Student: What is the target?

Tutor: Glutaredoxin from Flavonifractor plautii, possibly just one domain of it. The site is mostly loops, with a few helical residues alongside.

Student: Here is the target sequence: MAIKVYGSNICPGTMRFVSILTAHGIMPQFINVTGSIDHLKEFITFRDTSPLYDGMRGSGAIGFPLVQLEDGTYTRDVNTVLAGLGIDEKMEFSK

And the starting nanobody: EVQLVESGGGLVQAGGSLRLSCVASGITLSSTTIAWYRQPPGNERDWVATISGGGTKYADSVKGRFTVSRDNAKNTLYLQMNSLEPEDTATYYCWDDDWYIWGQGTLVTVSS

The two are predicted to dock like this:
Amino acid sequence: MAIKVYGSNICPGTMRFVSILTAHGIMPQFINVTGSIDHLKEFITFRDTSPLYDGMRGSGAIGFPLVQLEDGTYTRDVNTVLAGLGIDEKMEFSK
Amino acid sequence: EVQLVESGGGLVQAGGSLRLSCVASGITLSSTTIAWYRQPPGNERDWVATISGGGTKYADSVKGRFTVSRDNAKNTLYLQMNSLEPEDTATYYCWDDDWYIWGQGTLVTVSS
């Protein structure tokens, strides 16, 4: 079962994360929220109630990417996902 | 390379003011959603304020005391903090929601 990545093809954070995964041979199922009304509704429904978005709802931020791991759990912490896959590259600022 | 760098933190007495800066490189701040967060010692990171194309938003705990603004010519986000209280003591971070990137933080200590 593949890792699912909810995000947008016009969101640079989403595409950077997907690029890191694919560069390390991990092929996620990319759920492009801005390419499908059904995917948009799915994301918004999750975002409306999930504790992962506490403090973010009402701030004007979207909160991409959202990752569903193979065990079905959700996380927004992409660096923990990368570490769990044995990838030592991180989504941090470059020095 | 994409980078956010905060500065302007320091020690200030209660009732005082500080202005924090977040300078971006590799991205254009005027076209993103960008925010200030803070992490008090021993606590989780809390949302402070956001600026986006739709305007500004503030956490209730800072409304009327803090003002977020953006200087597009300098590609810099500002946080003007007035009437500082000891509970404002924290490491302050800027966050770009579109690029999924944090700065390294700047420490603000408010003494009584």

How should I read the results?

Tutor: All structures and outcomes here are computed predictions, and none is measured. Numbering runs sequentially along each chain, with no antibody scheme. Mutations are always in the binder, and the residues they touch belong to the target.

Student: The first variant has D97->G, Y100->F and I101->L, all in CDR3. D97 touches A61 and hydrogen-bonds to the backbone of I62 and G63. Y100 contacts P65, V78 and M91 and bonds to the backbone of R76 and V78, while I101 touches F93. Which way does predicted binding go?

Tutor: Sharply downward, with no reliable pose. Glycine lacks the carboxylate and phenylalanine the hydroxyl, so lost hydrogen bonds may be responsible.

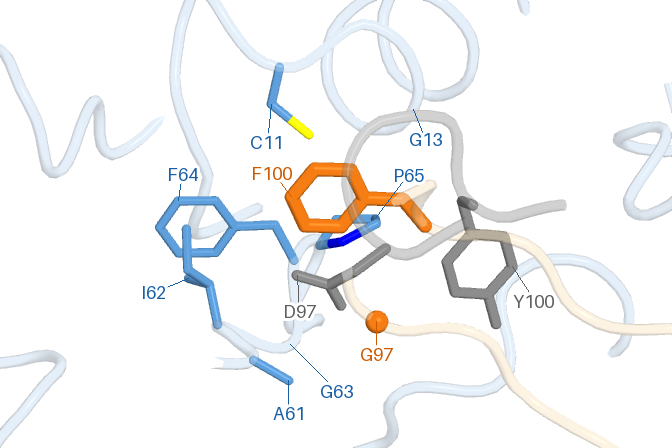
Y100->F and D97->G near target A61, I62, G63 and P65, with old side chains gray, new ones orange and the target blue. Here and below, any dashes link polar atoms that lie close in one sampled model; some don't hold up in repeat predictions, and the text doesn't count them.

Student: Next come T33->R in CDR1, where threonine rests on A61, with D97->T and Y100->F. Describe the change in predicted affinity.

Tutor: It falls steeply, and the binder cannot be placed with confidence. The same polar groups are gone, and arginine may be too large beside A61.

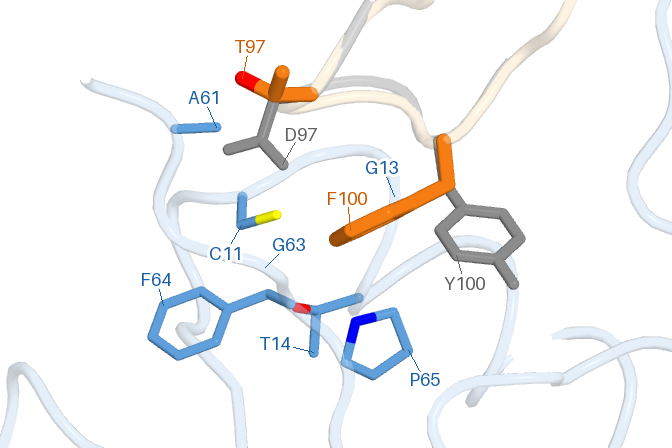
Y100->F and D97->T laid onto the earlier pose, near target A61, G63 and P65.

Student: Take Y100->D with T50->F and K57->R in CDR2. T50 touches S59 and bonds to its backbone, while K57 only grazes G58, S59 and G60. Would that be a step backward?

Tutor: No, a predicted step forward, and this becomes the baseline. F50 lies across target G55, M56 and S59. Binder R57 touches S59 and bonds to the backbone of target G55 and R57. Binder W47 gains D54 and W95 gains M56, while D100 keeps only P65. The broader grip on the loop around M56 plausibly outweighs the lost tyrosine contacts, though no mutation is tested alone.

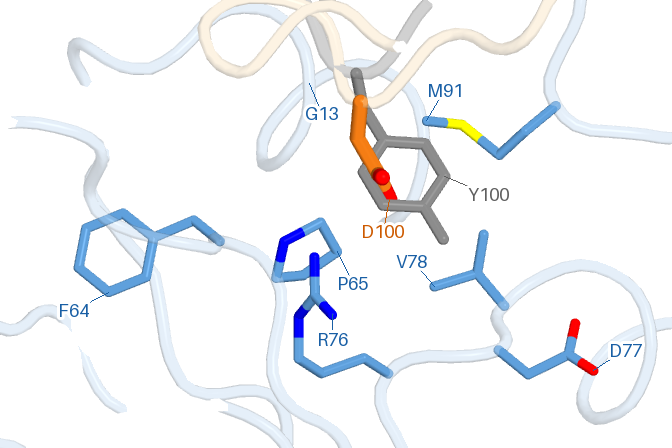
Y100->D near target P65, R76, V78 and M91.

Student: On that baseline, consider T33->M, W95->N and D98->Y. T33 meets A61, W95 covers M56 and A61, and D98 shares a backbone hydrogen bond with G13. Where does this push predicted binding?

Tutor: Far downward, with no dependable pose. Asparagine probably cannot replace tryptophan's broad nonpolar face, and the other mutations add bulk.

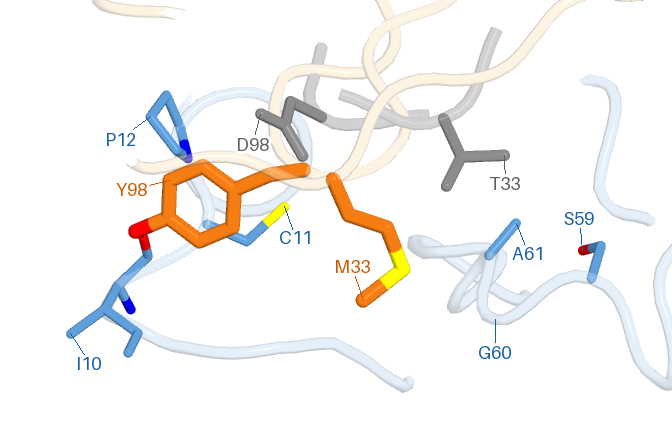
D98->Y and T33->M near target P12, G60 and A61.

Student: How does predicted affinity respond to F50->T, D98->F and D100->N? These positions contact the M56 loop, G13 and P65, respectively.

Tutor: It falls. T50 reaches only S59, W47 loses D54, and N100 barely meets the target. F98 keeps the backbone bond and adds P12, and binder Q3 reaches F93, but these apparently do not make up for the losses.

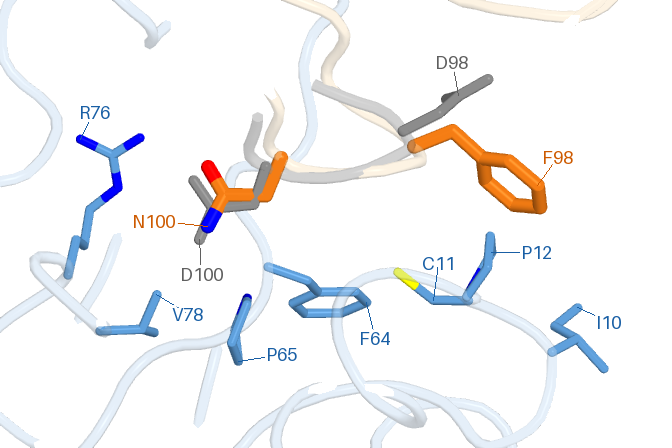
D100->N and D98->F near target P12, P65 and V78.

Student: Now S52->Y, W95->N and D97->N. S52 bonds to the S59 backbone, W95 covers M56 and A61, and D97 holds the I62 and G63 backbone. Is this a setback?

Tutor: Yes, predicted binding worsens greatly, and no trustworthy pose emerges. Backbone NH groups generally suit a carboxylate, so even a similarly sized amide may serve poorly at 97. Losing W95 or crowding position 52 could matter as much.

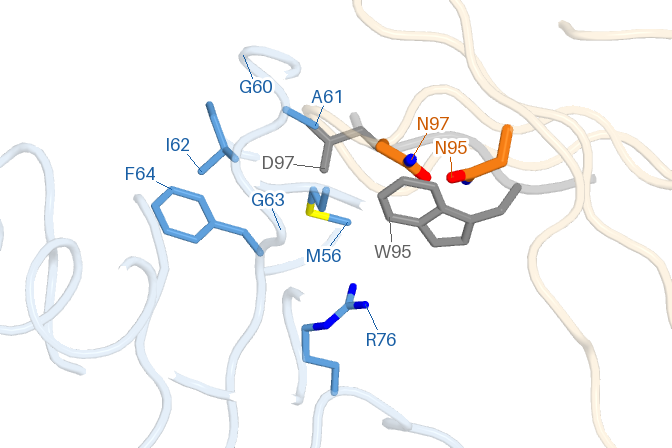
D97->N and W95->N near target M56, A61, I62 and G63.

Student: Try I34->L, F50->T and S52->T. I34 has no steady contact, F50 covers G55, M56 and S59, and S52 bonds to S59. In which direction does predicted binding move?

Tutor: Downward. T50 bonds to S59, but L34 and T52 make no steady contact. W47 trades D54 and G55 for S59, and binder R57 loses its bond to G55. Although D97 gains I62 and D98 gains P12, the loop seems less well held without the ring.

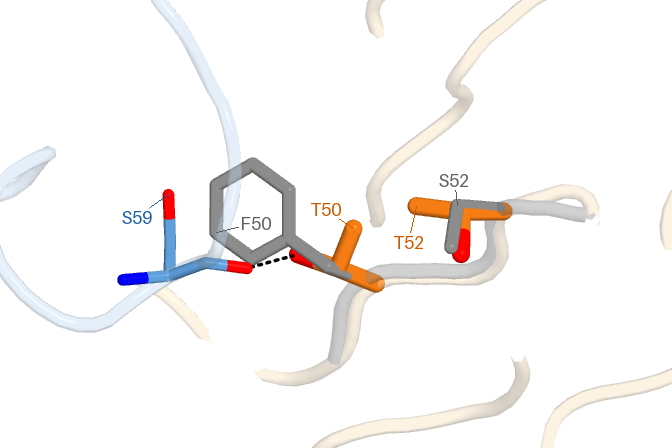
F50->T and S52->T beside target S59, with the old binder laid onto the new pose.

Student: What happens to predicted affinity with W95->D, W99->I and I101->F? W95 lies on M56 and A61, W99 on P12, and I101 on E92 and F93.

Tutor: It drops a long way, leaving the pose uncertain. Both CDR3 tryptophans disappear, and a charge probably suits the greasy M56 poorly.

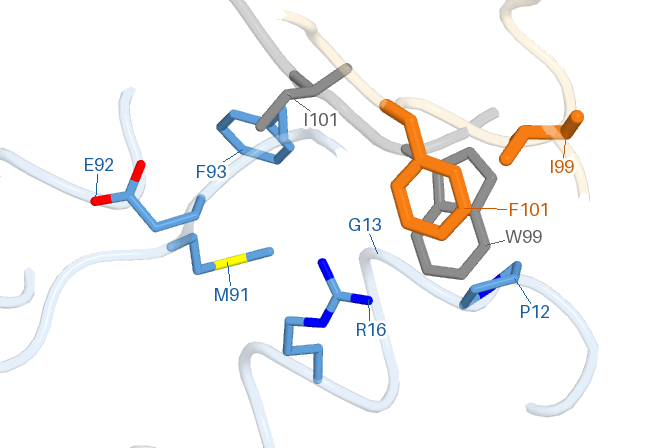
I101->F and W99->I near target P12, R16, E92 and F93.

Student: Would T33->S, F50->L and W99->S cost us ground? The old residues sit against A61, the M56 loop and P12.

Tutor: Yes, a great deal in the prediction, which finds no convincing pose. All these side chains shrink, so lost packing is a reasonable guess.

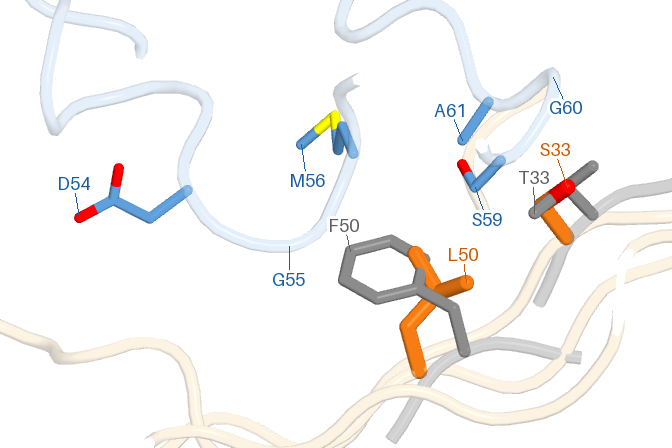
F50->L and T33->S near target G55, M56, S59 and A61.

Student: Next are T33->V, D97->N and D100->E, at the contacts with A61, the I62 and G63 backbone, and P65. Which way is binding predicted to shift?

Tutor: Strongly downward, without a settled pose. The mutations look conservative, but D97 again loses its charge, which I suspect matters.

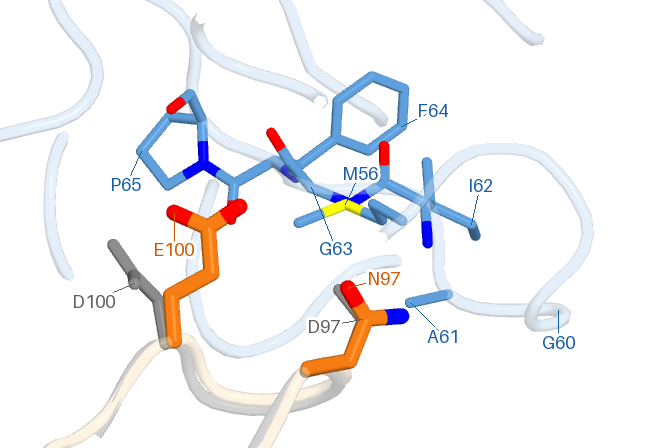
D97->N and D100->E laid onto the earlier pose, near target A61, I62, G63 and P65.

Student: Describe predicted affinity after T33->Q, D98->L and D100->V, whose old partners are A61, G13 and P65.

Tutor: It falls heavily. Yet Q33 touches G60 and A61, L98 adds P12 while keeping its backbone bond, V100 reaches G13, P65, V78 and M91, and Q3 meets F93. The contacts don't explain this result.

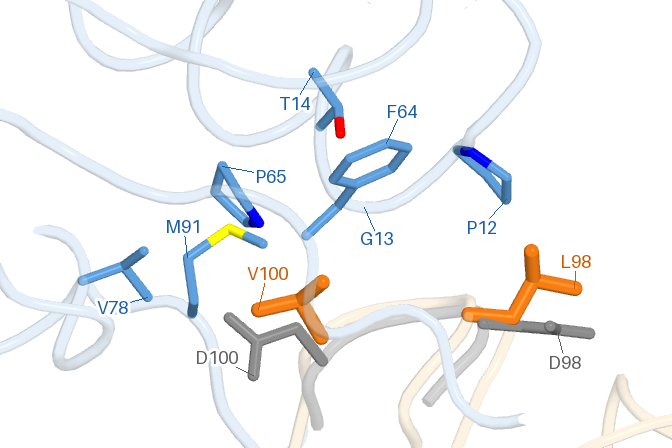
D100->V and D98->L near target P12, G13, P65, V78 and M91.

Student: Are F50->K, W99->N and I101->E a step backward? F50 covers the M56 loop, W99 meets P12, and I101 meets E92 and F93.

Tutor: Yes, a large one by prediction, and the binder finds no reliable placement. Polar groups replace nonpolar packing throughout, and glutamate might also repel target E92.

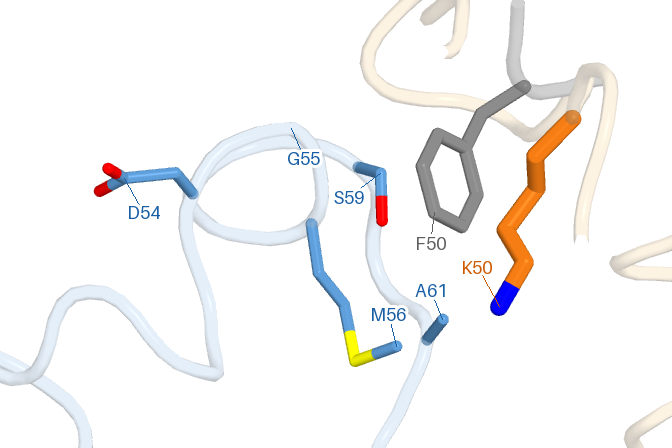
F50->K near target D54, G55, M56 and S59.

Student: Consider T33->A, I34->L and G54->S. Only T33 has a steady contact, with A61. Where do they send predicted binding?

Tutor: Upward, giving a new baseline. A33 still touches A61, L34 has no steady partner, S54 brushes S59 and G60, and D97 gains packing against I62. A small methyl group may let the loop settle closer, but the credit cannot be divided.

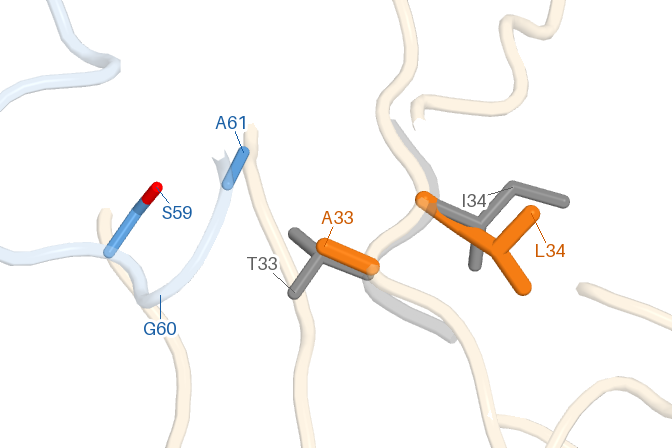
T33->A and I34->L near target S59, G60 and A61.

Student: From there, take S52->T, S54->N and R57->K. S52 bonds to S59, S54 skims S59 and G60, and binder R57 touches S59 and bonds to target G55. How does predicted affinity change?

Tutor: It rises, and this becomes the baseline. T52 keeps the bond and adds G60. K57 packs against target G55 and bonds to the backbone of G55 and R57, while N54 has no steady contact. Elsewhere, I101 gains M91 and W102 forms a backbone bond with E92. A snugger loop fit may help. Since S52->T and I34->L both appear in improved designs, F50->T looks the likelier cause of the earlier decline they shared.

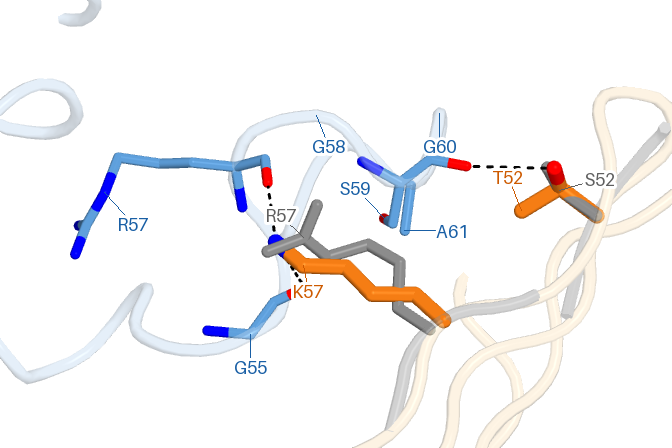
R57->K and S52->T near target G55, R57, S59 and G60.

Student: Would F50->T, G55->T and D100->N set us back? F50 now spans target G55, M56, S59 and A61, binder G55 has no steady contact, and D100 touches P65.

Tutor: Yes, predicted binding is much worse. T50 keeps only S59, K57 loses target G55, and W95 loses A61. N100 still meets P65, and T55 has no steady partner. The ring seems to support its neighbors' contacts too.

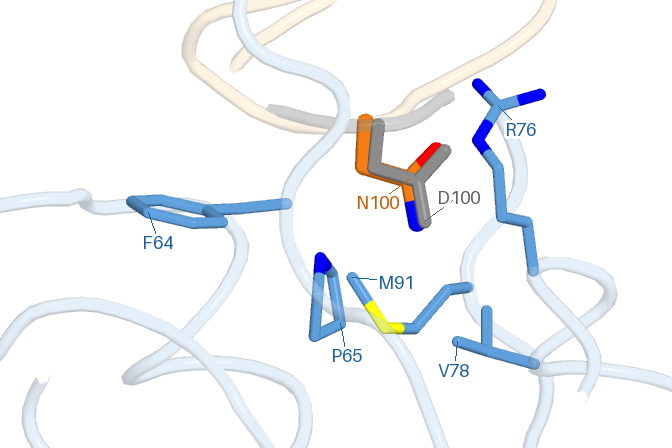
D100->N near target F64, P65 and V78.

Student: Now F50->Y, D97->Y and D98->E. F50 spans the loop, D97 packs against A61 and I62 and bonds to I62 and G63, and D98 bonds to G13. Which direction does predicted binding take?

Tutor: Steeply downward, with the pose unresolved. Tyrosine at 97 probably cannot fit where the small carboxylate does, so this says little about tyrosine at 50.

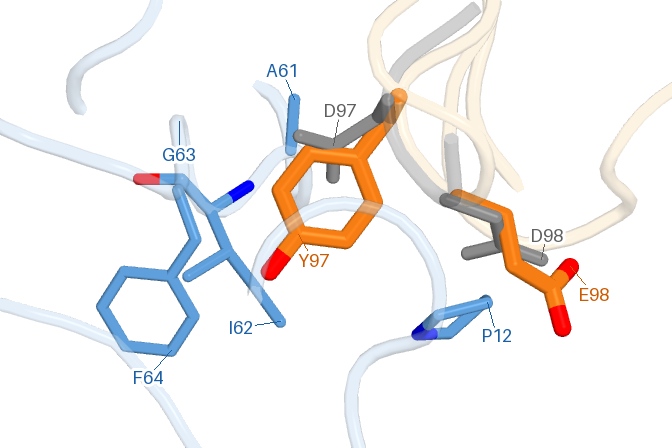
D97->Y and D98->E laid onto the earlier pose, near target P12, A61, I62 and G63.

Student: Describe the predicted effect of T52->W, D100->A and I101->Y. T52 engages S59 and G60, D100 touches P65, and I101 touches M91 and E92.

Tutor: Predicted affinity falls sharply. W52 touches S59 without the hydrogen bond, and A100 hardly reaches the target. Y101 contacts M91 and bonds to R16, but W99 loses R16 and F93, and F50 loses A61. The larger rings may displace their neighbors.

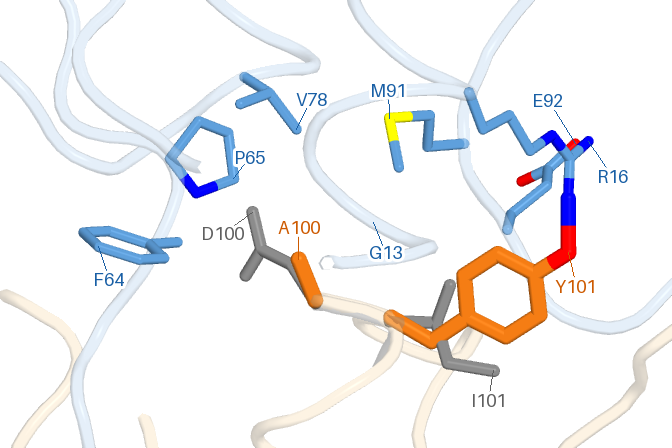
D100->A and I101->Y near target R16, P65, M91 and E92.

Student: Which design comes out best?

Tutor: The baseline reached with S52->T, S54->N and R57->K. It is predicted to bind far better than the start, with a confident interface. Overall it carries T33->A, I34->L, T50->F, S52->T, G54->N and Y100->D, with lysine restored at 57.

Its sequence is: EVQLVESGGGLVQAGGSLRLSCVASGITLSSTALAWYRQPPGNERDWVAFITGNGTKYADSVKGRFTVSRDNAKNTLYLQMNSLEPEDTATYYCWDDDWDIWGQGTLVTVSS

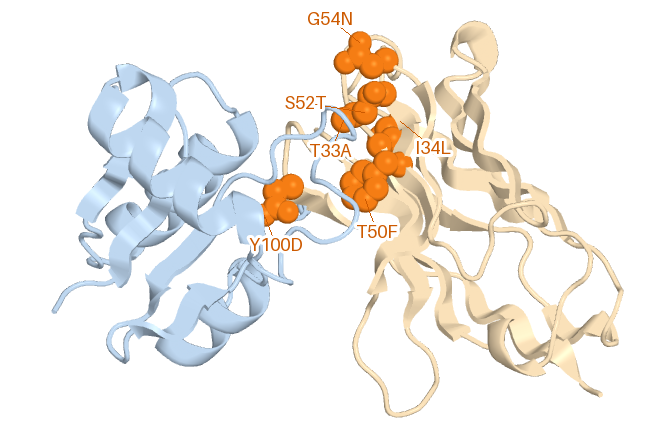
The final complex, with the target pale blue, the binder pale orange and side chains that differ from the start as orange spheres.

Student: So what does this target want from a binder?

Tutor: The predictions favor a close grip on the target loop from D54 to G63. That means phenylalanine at binder position 50 and tryptophan at 95 over M56, with W47 alongside and a small alanine at 33 against A61. The loop's backbone takes hydrogen bonds from aspartate at 97, a small hydroxyl side chain at 52, and lysine or arginine at 57. Beyond the loop, they favor W99 against P12, R16 and F93, I101 against M91 and E92, and aspartates at 98 and 100, although the contacts don't show why those need be acidic.

They disfavor replacing D97, stripping the rings from 50, 95 or 99, and adding bulk at 33 or 52. Because the mutations come in groups, each preference is an inference, and extra contacts alone do not assure better predicted binding.